How does an antibody grip a surface where acidic side chains, exposed backbone and greasy patches lie side by side? Charges need partners, buried backbone needs hydrogen bonds, and hydrocarbon needs cover. That was the problem posed by this site on a LytR/AlgR family response regulator transcription factor from Spirosoma.

The target sequence: MNAPLPPLSKLIKIPGIASPVQSETISHFEGFGNYSRLFFLGKSAPVVVSQTLKLFELQLPNFLRVSKSHLVNPQHIISLDNLKGRSNQLTLSNEVFVPVSRRRIDGIRTQLSVQGVH

The starting antibody Fv: VH: EVQLVESGGGLVQPGGSLRLSCAASGFTFSSYRSHWVRQAPGKGLEWVAYISSSGDRTDYADSVKGRFTISADTSKNTAYLQMNSLRAEDTAVYYCSRSYVNSPKPFSEIYWGQGTLVTVSS VL: DIQMTQSPSSLSASVGDRVTITCRASQALFNALAWYQQKPGKAPKLLIYAATSLQSGVPSRFSGSGSGTDFTLTISSLQPEDFATYYCQSLRIPSTFGQGTKVEIK

In silico complex, binder last:
Amino acid sequence: MNAPLPPLSKLIKIPGIASPVQSETISHFEGFGNYSRLFFLGKSAPVVVSQTLKLFELQLPNFLRVSKSHLVNPQHIISLDNLKGRSNQLTLSNEVFVPVSRRRIDGIRTQLSVQGVH
Amino acid sequence: EVQLVESGGGLVQPGGSLRLSCAASGFTFSSYRSHWVRQAPGKGLEWVAYISSSGDRTDYADSVKGRFTISADTSKNTAYLQMNSLRAEDTAVYYCSRSYVNSPKPFSEIYWGQGTLVTVSS
Amino acid sequence: DIQMTQSPSSLSASVGDRVTITCRASQALFNALAWYQQKPGKAPKLLIYAATSLQSGVPSRFSGSGSGTDFTLTISSLQPEDFATYYCQSLRIPSTFGQGTKVEIK
């Protein structure tokens, strides 16, 4: 498994936010219904937008889709906990915990183990 | 200004115990994760333990699992390392290191104390 | 656990030389890597955070590069005060340090 990693940071335009946002300031997205919550480092409240995780996943190919409800910035990952008999969890640099679905855990482990190029 | 001060080091016999403290000033404990890092005389740096900013998660180097316990008292802005069943190879300068968990620039705010010496000798 | 392989273990160089130290992680870190300088009897001093970012107050002759698993610290023109031991650190948890590189000035 040797796919090169996409660039670590880019500007994206998010509906409802006036200025383009540097992707490195986003820790993760949480999906709910037809909406997404965007979580920023340094801020306690998320920004709610009317677009789904799938749209953001396409805009941010370097982010990791770790479940149907979570899209995570890998620049903020500090650990992956293997909880026997339970869902695996990622811990982010702001110590938010994000569950990783059973279907995706092997792909996520592989991606976290791949030697980065670029 | 952020400052970290370690204390509690000293001379102890093998099999003994010590409790190290890391007191912080200039920031709120709940905003920082804490680490202990040690350095044996003439040797490199060795990570020892971690505690999350909330205090609810810990992790340890294999060399100290089962003997050392990291803990925190958020009301005192202080992290602790309880060291039991001490061995000669635990002789080292022990450093406290803290990093800010909610930095808009991840991994950017890492602070170190000046260290406290632990000597395990007969 | 992530293993950090740092090289070389020591080197000698003259003032003005370009010095390169490498660090390889056993798993991808992306940008979760720091570089430290340590002088005898002192705590480590942070030089580079997030793999490539220069810490405030550190001279611009220091730079970090790399991402993923392969990382490099460069001193573009070695100065007498740069005699020290240098360490990389994985900022993942569990954390690990490289074995260190002692830089001696000829």

Every structure and binding effect here came from prediction, so each is presumably a fair guess, but none was measured. H: and L: mark the antibody's heavy and light chains, target residues carry no prefix, and numbering runs sequentially along each chain.

## Design 1

The first design changed H:Tyr50 to Asn, H:Arg57 to Met and H:Val101 to Gln. The tyrosine had hydrogen-bonded to Glu95, and the valine had rested against Asn94 and Glu95. The arginine had formed a salt bridge with Asp81, hydrogen-bonded to Gln89 and lain against Phe97.

These replacements rendered the binder far less potent in prediction, and the starting design stayed. No reliable pose emerged. Methionine cannot pair with an acid, and asparagine probably fell short of Glu95.

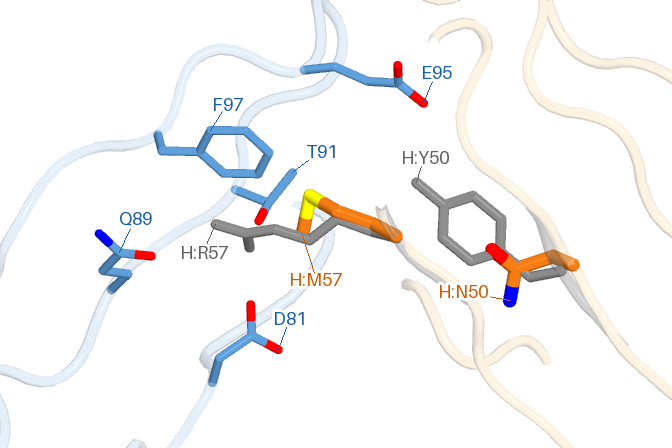
H:Arg57 to Met and H:Tyr50 to Asn are overlaid on the earlier pose, with old side chains gray, new ones orange, and target residues including Asp81, Gln89, Glu95 and Phe97 blue. Each close-up shows one of several predicted models, with close polar atoms joined by dashes; only those that persist from model to model count as bonds in the text.

## Design 2

Next came H:Tyr100 to Asn in CDR-H3 and L:Leu91 to Pro in CDR-L3. The tyrosine had made no lasting target contact, and the leucine had grazed Ile78.

With this pair, predicted affinity rose, giving a new best design so far. Neither position gained contacts, but H:Arg57 now reached Leu83 and L:Asn31 reached Leu8. The benefit may have come indirectly, through loop shape.

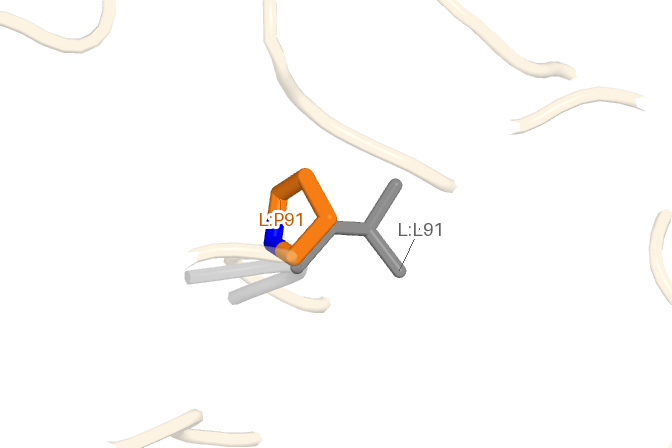
L:Leu91 to Pro is shown, with no target residue near enough to draw.

## Design 3

This design changed H:Pro106 to Ala and L:Pro91 to Ile. The first proline had nestled against Leu41 and His76, while the second had brushed Ile78.

Predicted binding fell far behind the best design so far, and both prolines stayed. The variant could not be placed with confidence. Proline restricts the backbone, so losing both may have loosened the two CDR3 loops.

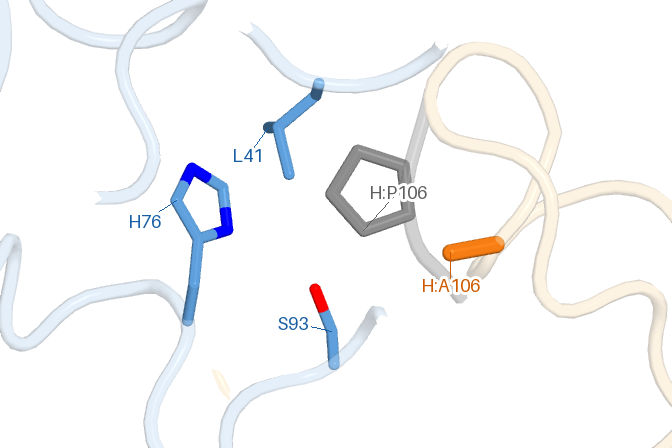
H:Pro106 to Ala is overlaid on the earlier pose beside Leu41, His76 and Ser93.

## Design 4

The replacements were H:Ser53 to Lys, H:Phe107 to Gly and L:Phe30 to Leu. The serine had hydrogen-bonded to Glu95 through backbone and side chain. H:Phe107 had covered Ile78 and Ser93, and L:Phe30 had met Leu8, Pro74 and Leu112.

Together they made for a better predicted binder, and all were carried forward. H:Lys53 kept the backbone bond and lay against Glu95, while L:Leu30 retained Leu8 and Pro74. H:Gly107 had no steady contact, but H:Pro106 reached Ser93. Contacts from H:Arg57 to Leu83 and L:Gln27 to Ser113 disappeared. Shedding aromatic bulk perhaps let the loops settle, though no single replacement could claim the gain.

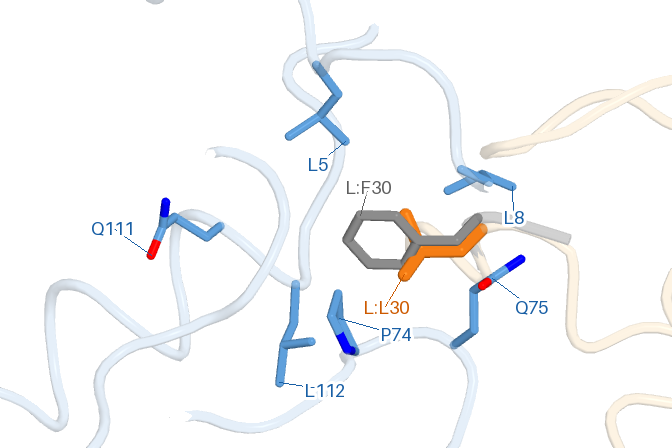
L:Phe30 to Leu is shown among Leu8, Pro74, Gln75 and Leu112.

## Design 5

This design returned H:Lys53 to Ser and changed L:Asn31 to Arg and L:Ala51 to Val. The lysine had engaged Glu95, the asparagine had leaned on Leu8 and Gln75, and the alanine, in CDR-L2, had no regular partner.

The set rendered the binder less potent in prediction and was dropped. The pose shifted, and L:Arg31 only skimmed Gln75 and Gln115. Hydrogen bonds formed to Glu95 and Gly42, but H:Arg57 lost Gln89, H:Pro104 lost Gly42 and H:Pro106 lost Leu41. Those losses may have outweighed the gains.

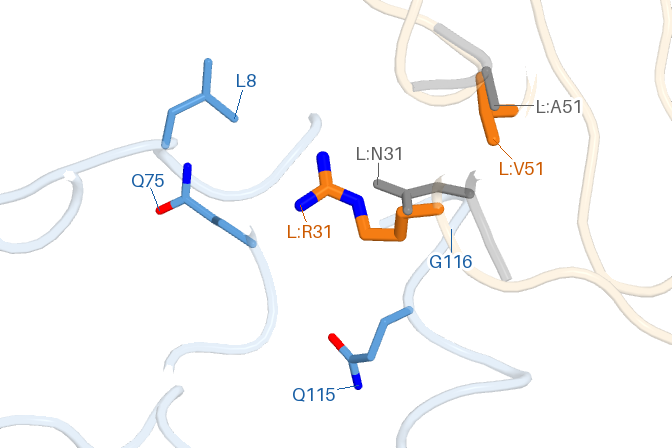
L:Asn31 to Arg and L:Ala51 to Val appear near Leu8, Gln75 and Gln115, with the old binder overlaid on the new pose.

## Design 6

Here L:Asn31 to Arg and L:Ala51 to Val came by themselves. Only the asparagine had held steady contacts, with Leu8 and Gln75.

With this modification, computed affinity fell steeply, and neither replacement was kept. L:Arg31 held Gln75 but lost Leu8, while L:Val51 grazed Leu5 and L:Ser67 settled against it. A long, charged side chain may have suited the spot beside Leu8 poorly, although the valine could share the blame.

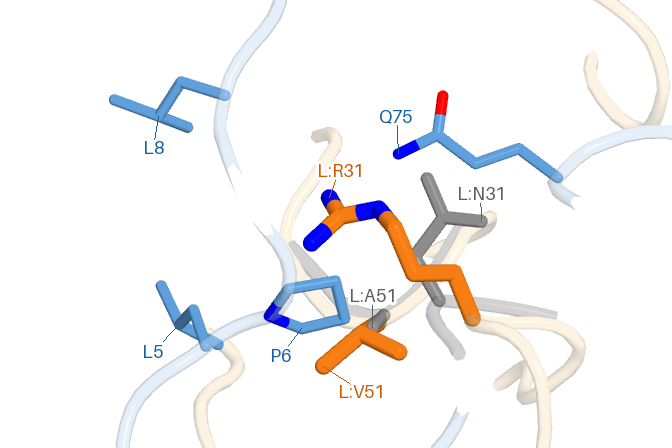
L:Asn31 to Arg and L:Ala51 to Val are shown with Leu5, Pro6, Leu8 and Gln75.

## Design 7

H:Gly107 to Phe now joined L:Asn31 to Arg and L:Ala51 to Val. Again, only the asparagine had had steady partners, Leu8 and Gln75.

Modelled binding trailed that of the best design so far, which stood. In a shifted pose, H:Phe107 regained Ile78 and Ser93, L:Thr52 met Leu5, and L:Gly68 made a backbone hydrogen bond with Gly116. L:Arg31 still lacked Leu8. The setback was milder than in design 6, suggesting that phenylalanine at H:107 was not harmful in itself.

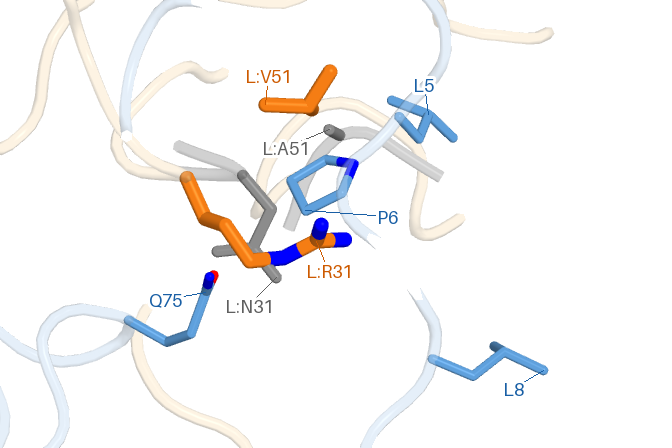
Leu5, Pro6, Leu8 and Gln75 are drawn beside L:Asn31 to Arg and L:Ala51 to Val.

## Design 8

The next set was H:Lys53 to Arg, H:Ser103 to Gly and L:Leu30 to Phe. The lysine had held Glu95, the serine had brushed Leu41 and Gly42, and the leucine had covered Leu8 and Pro74.

This made for a much worse predicted binder, which was discarded. With no trustworthy pose, contacts could not explain why. Added bulk or a floppier CDR-H3 might have contributed.

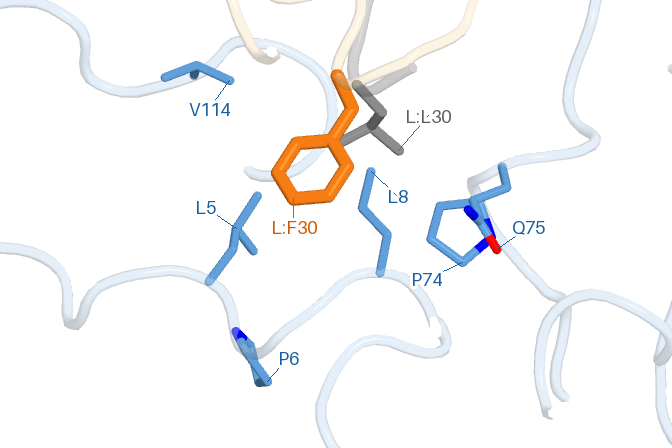
L:Leu30 to Phe is overlaid on the earlier pose near Leu8, Pro74 and Gln75.

## Design 9

This design changed H:Ser52 to Arg and L:Ala28 to Met. The serine had lightly touched Glu95, and the alanine had skirted Leu112, Ser113 and Val114.

The pair rendered the binder far less potent in prediction and was set aside. No dependable pose was found. Both small residues sat close to the target, so there may have been little room for long side chains, even a positive one near Glu95.

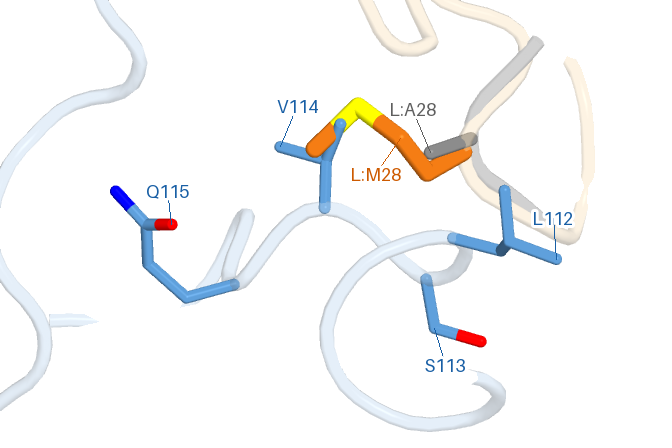
L:Ala28 to Met is overlaid on the earlier pose beside Leu112, Ser113, Val114 and Gln115.

## Design 10

H:Lys53 to Ser was paired with L:Ala51 to Val. The lysine had lain along Glu95 and bonded to it through its backbone, while the alanine had no stable contact.

Through these replacements, expected affinity fell, and neither was retained. H:Ser53 traded packing for a side-chain hydrogen bond to Glu95, L:Ile93 gained packing against Ile78, and L:Val51 found no partner. These contacts did not explain the decline. Since serine had softened the loss in design 5 relative to design 6, an indirect cost from valine seemed plausible.

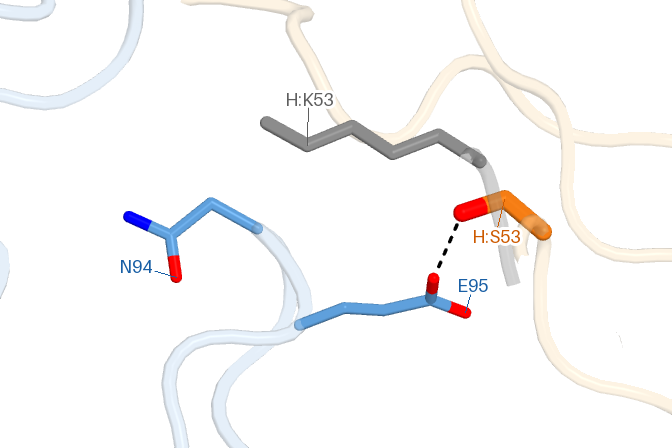
H:Lys53 to Ser is shown with Asn94 and Glu95.

## Design 11

Next were H:Arg33 to Trp and H:Pro104 to Ile. The CDR-H1 arginine had lain against Glu95, formed a salt bridge with it and hydrogen-bonded to the Ser93 backbone. The proline had rested on Gly42.

Predicted binding lagged far behind the best design so far, which remained in place. The pose was uncertain, but tryptophan has no positive charge, so losing the salt bridge was a likely contributor.

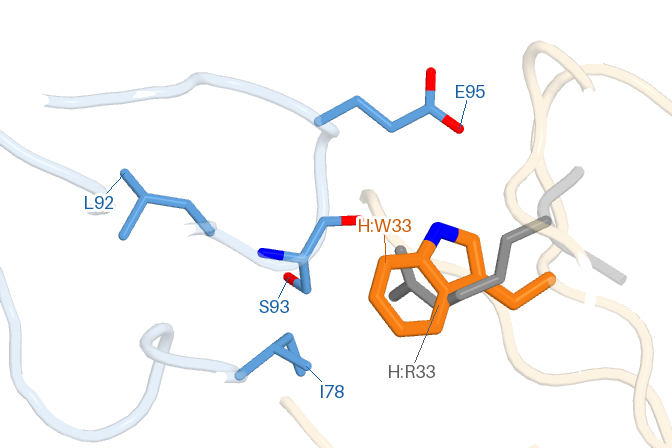
H:Arg33 to Trp is shown near Ile78, Leu92, Ser93 and Glu95.

## Design 12

This design changed H:Arg33 to Phe, H:Arg57 to Leu and H:Val101 to Leu. The arginines had paired with Glu95 and Asp81 respectively, and the valine had sat against Asn94 and Glu95.

The combination made for a far worse binder in the modelling and went no further. No convincing pose appeared. Hydrocarbon in place of both arginines presumably left the two acids without their salt bridges.

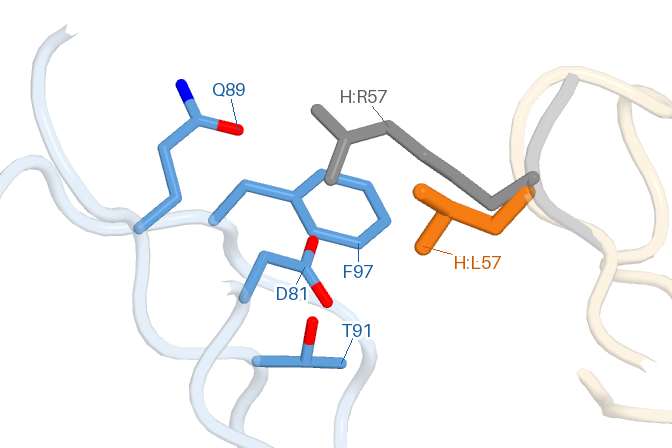
H:Arg57 to Leu is overlaid on the earlier pose with Asp81, Gln89, Thr91 and Phe97.

## Design 13

The light chain received L:Asn31 to Leu, L:Leu33 to Phe and L:Pro91 to Leu. Of the old residues, only the asparagine had consistently touched the target, at Leu8 and Gln75.

These rendered the binder less potent by prediction and were not kept. L:Leu31 retained only Gln75, L:Phe33 had no steady contact, and L:Leu91 brushed Ile78. Losing Leu8 may have mattered, as may altered loop shape.

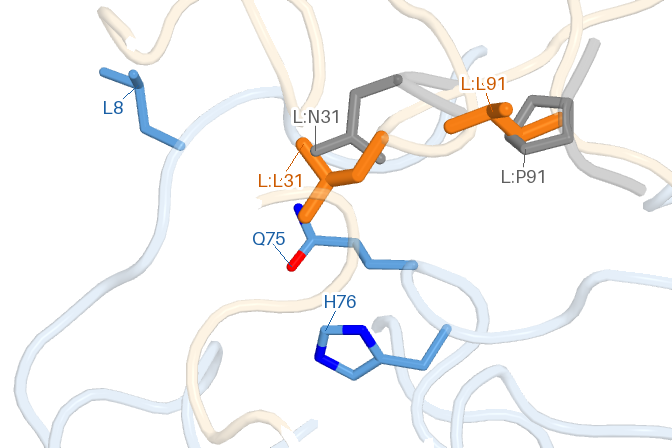
L:Asn31 to Leu and L:Pro91 to Leu are shown with Leu8, Gln75 and His76.

## Design 14

H:Ser103 to Gly came with L:Ile93 to Arg. The serine had grazed Leu41 and Gly42, and the isoleucine had shared a backbone-to-backbone hydrogen bond with Ile78.

So modified, the binder dropped sharply in predicted affinity, and the pair was rejected. L:Arg93 lost that bond and merely skimmed Ser79 and Asp81. H:Gly103 bonded to the Gly42 backbone as H:Pro104 lost its contact there, and H:Lys53 and H:Pro106 picked up Asn94. The new contacts apparently could not compensate for those lost.

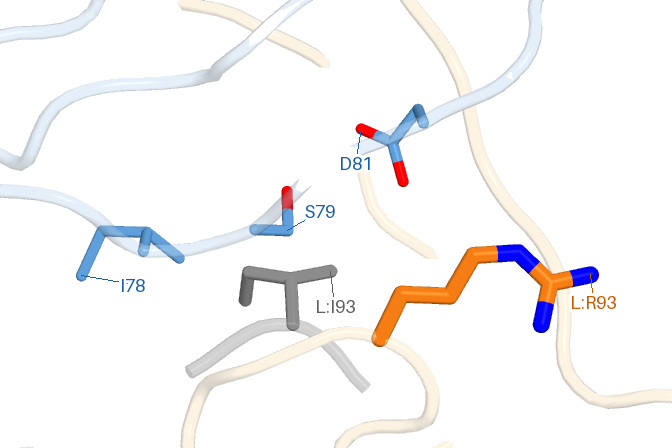
L:Ile93 to Arg is shown beside Ile78, Ser79 and Asp81.

## Design 15

This design changed H:Val101 to Ala, H:Asn102 to His and L:Ala28 to Asp. The valine had pressed against Asn94 and Glu95, the asparagine had brushed Gly42, and the alanine had skirted Leu112 through Val114.

Computed binding fell well short of the best design so far, which was retained. No pose was reliable. Trimming the valine probably removed packing, and aspartate may have been unwelcome beside nonpolar residues.

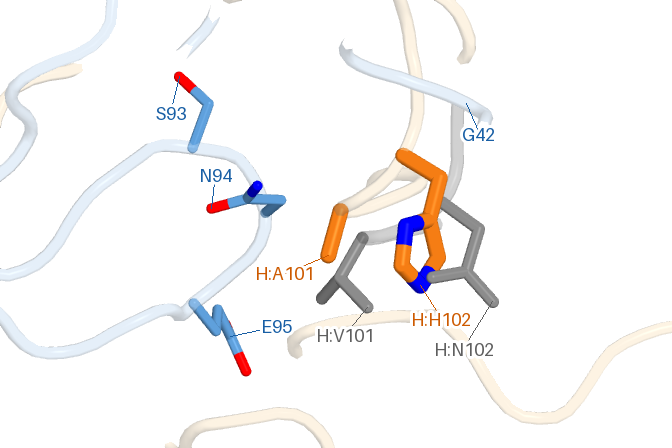
H:Val101 to Ala and H:Asn102 to His are shown with Gly42, Ser93, Asn94 and Glu95.

## Design 16

The replacements were H:Asn102 to Lys, L:Leu30 to Phe and L:Asn31 to Arg. H:Asn102 had grazed Gly42, while the CDR-L1 pair had covered Leu8, Pro74 and Gln75.

They made for a far worse predicted binder and were dropped. In a different pose, H:Lys102 had no steady partner, and L:Phe30 met Leu5, Pro6, Gln75 and Gln115. L:Arg31 touched His76, formed a salt bridge with Glu24 and made a backbone bond with Gln75. Those attractive contacts seemingly came at the expense of a better overall fit.

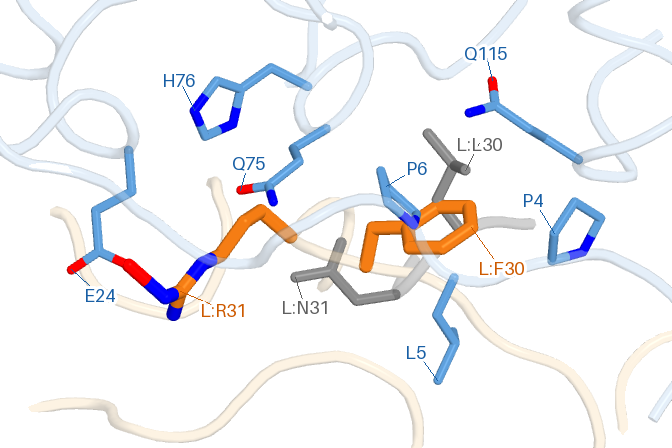
L:Leu30 to Phe and L:Asn31 to Arg are shown among Leu5, Pro6, Glu24, Gln75 and His76.

## What the predictions favored

Design 4 was the best overall, with far better predicted binding than the start and an interface modelled with moderate confidence. It carried H:Tyr100 to Asn and L:Leu91 to Pro, plus H:Ser53 to Lys, H:Phe107 to Gly and L:Phe30 to Leu.

Its sequence: VH: EVQLVESGGGLVQPGGSLRLSCAASGFTFSSYRSHWVRQAPGKGLEWVAYISKSGDRTDYADSVKGRFTISADTSKNTAYLQMNSLRAEDTAVYYCSRSNVNSPKPGSEIYWGQGTLVTVSS VL: DIQMTQSPSSLSASVGDRVTITCRASQALLNALAWYQQKPGKAPKLLIYAATSLQSGVPSRFSGSGSGTDFTLTISSLQPEDFATYYCQSPRIPSTFGQGTKVEIK

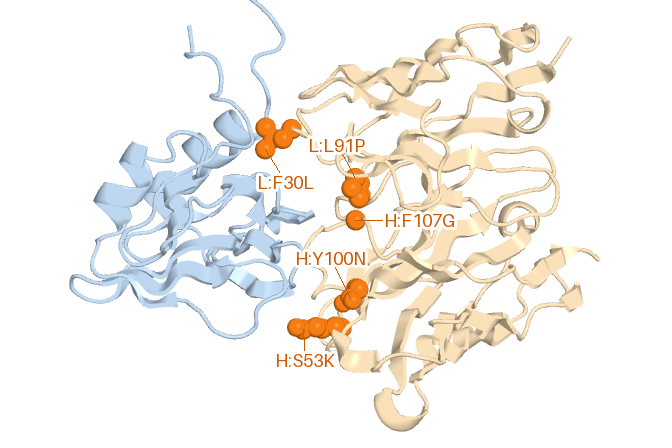
The final complex is shown with the target pale blue, the binder pale orange and side chains that differ from the start as orange spheres.

Because replacements always came in groups, preferences at single positions remained inferences. The predictions favored arginines at H:33 and H:57, facing Glu95 and Asp81. Glu95 was further held by the H:Tyr50 hydroxyl, the H:53 backbone and compact, nonpolar H:Val101. Prolines at H:104 and H:106 covered Gly42, Leu41, His76 and Ser93. In the light chain, leucine at L:30 and small, neutral asparagine at L:31 suited the patch of Leu8, Pro74 and Gln75, while L:Arg92 and the L:Ile93 backbone held Ile78.

The predictions went against designs that removed those heavy-chain arginines or loop prolines, enlarged H:Ser52, L:Ala28, L:Asn31 or L:Ala51, or gave up the backbone bond to Ile78. They favored keeping the acids paired and the existing fit intact over reaching for new contacts.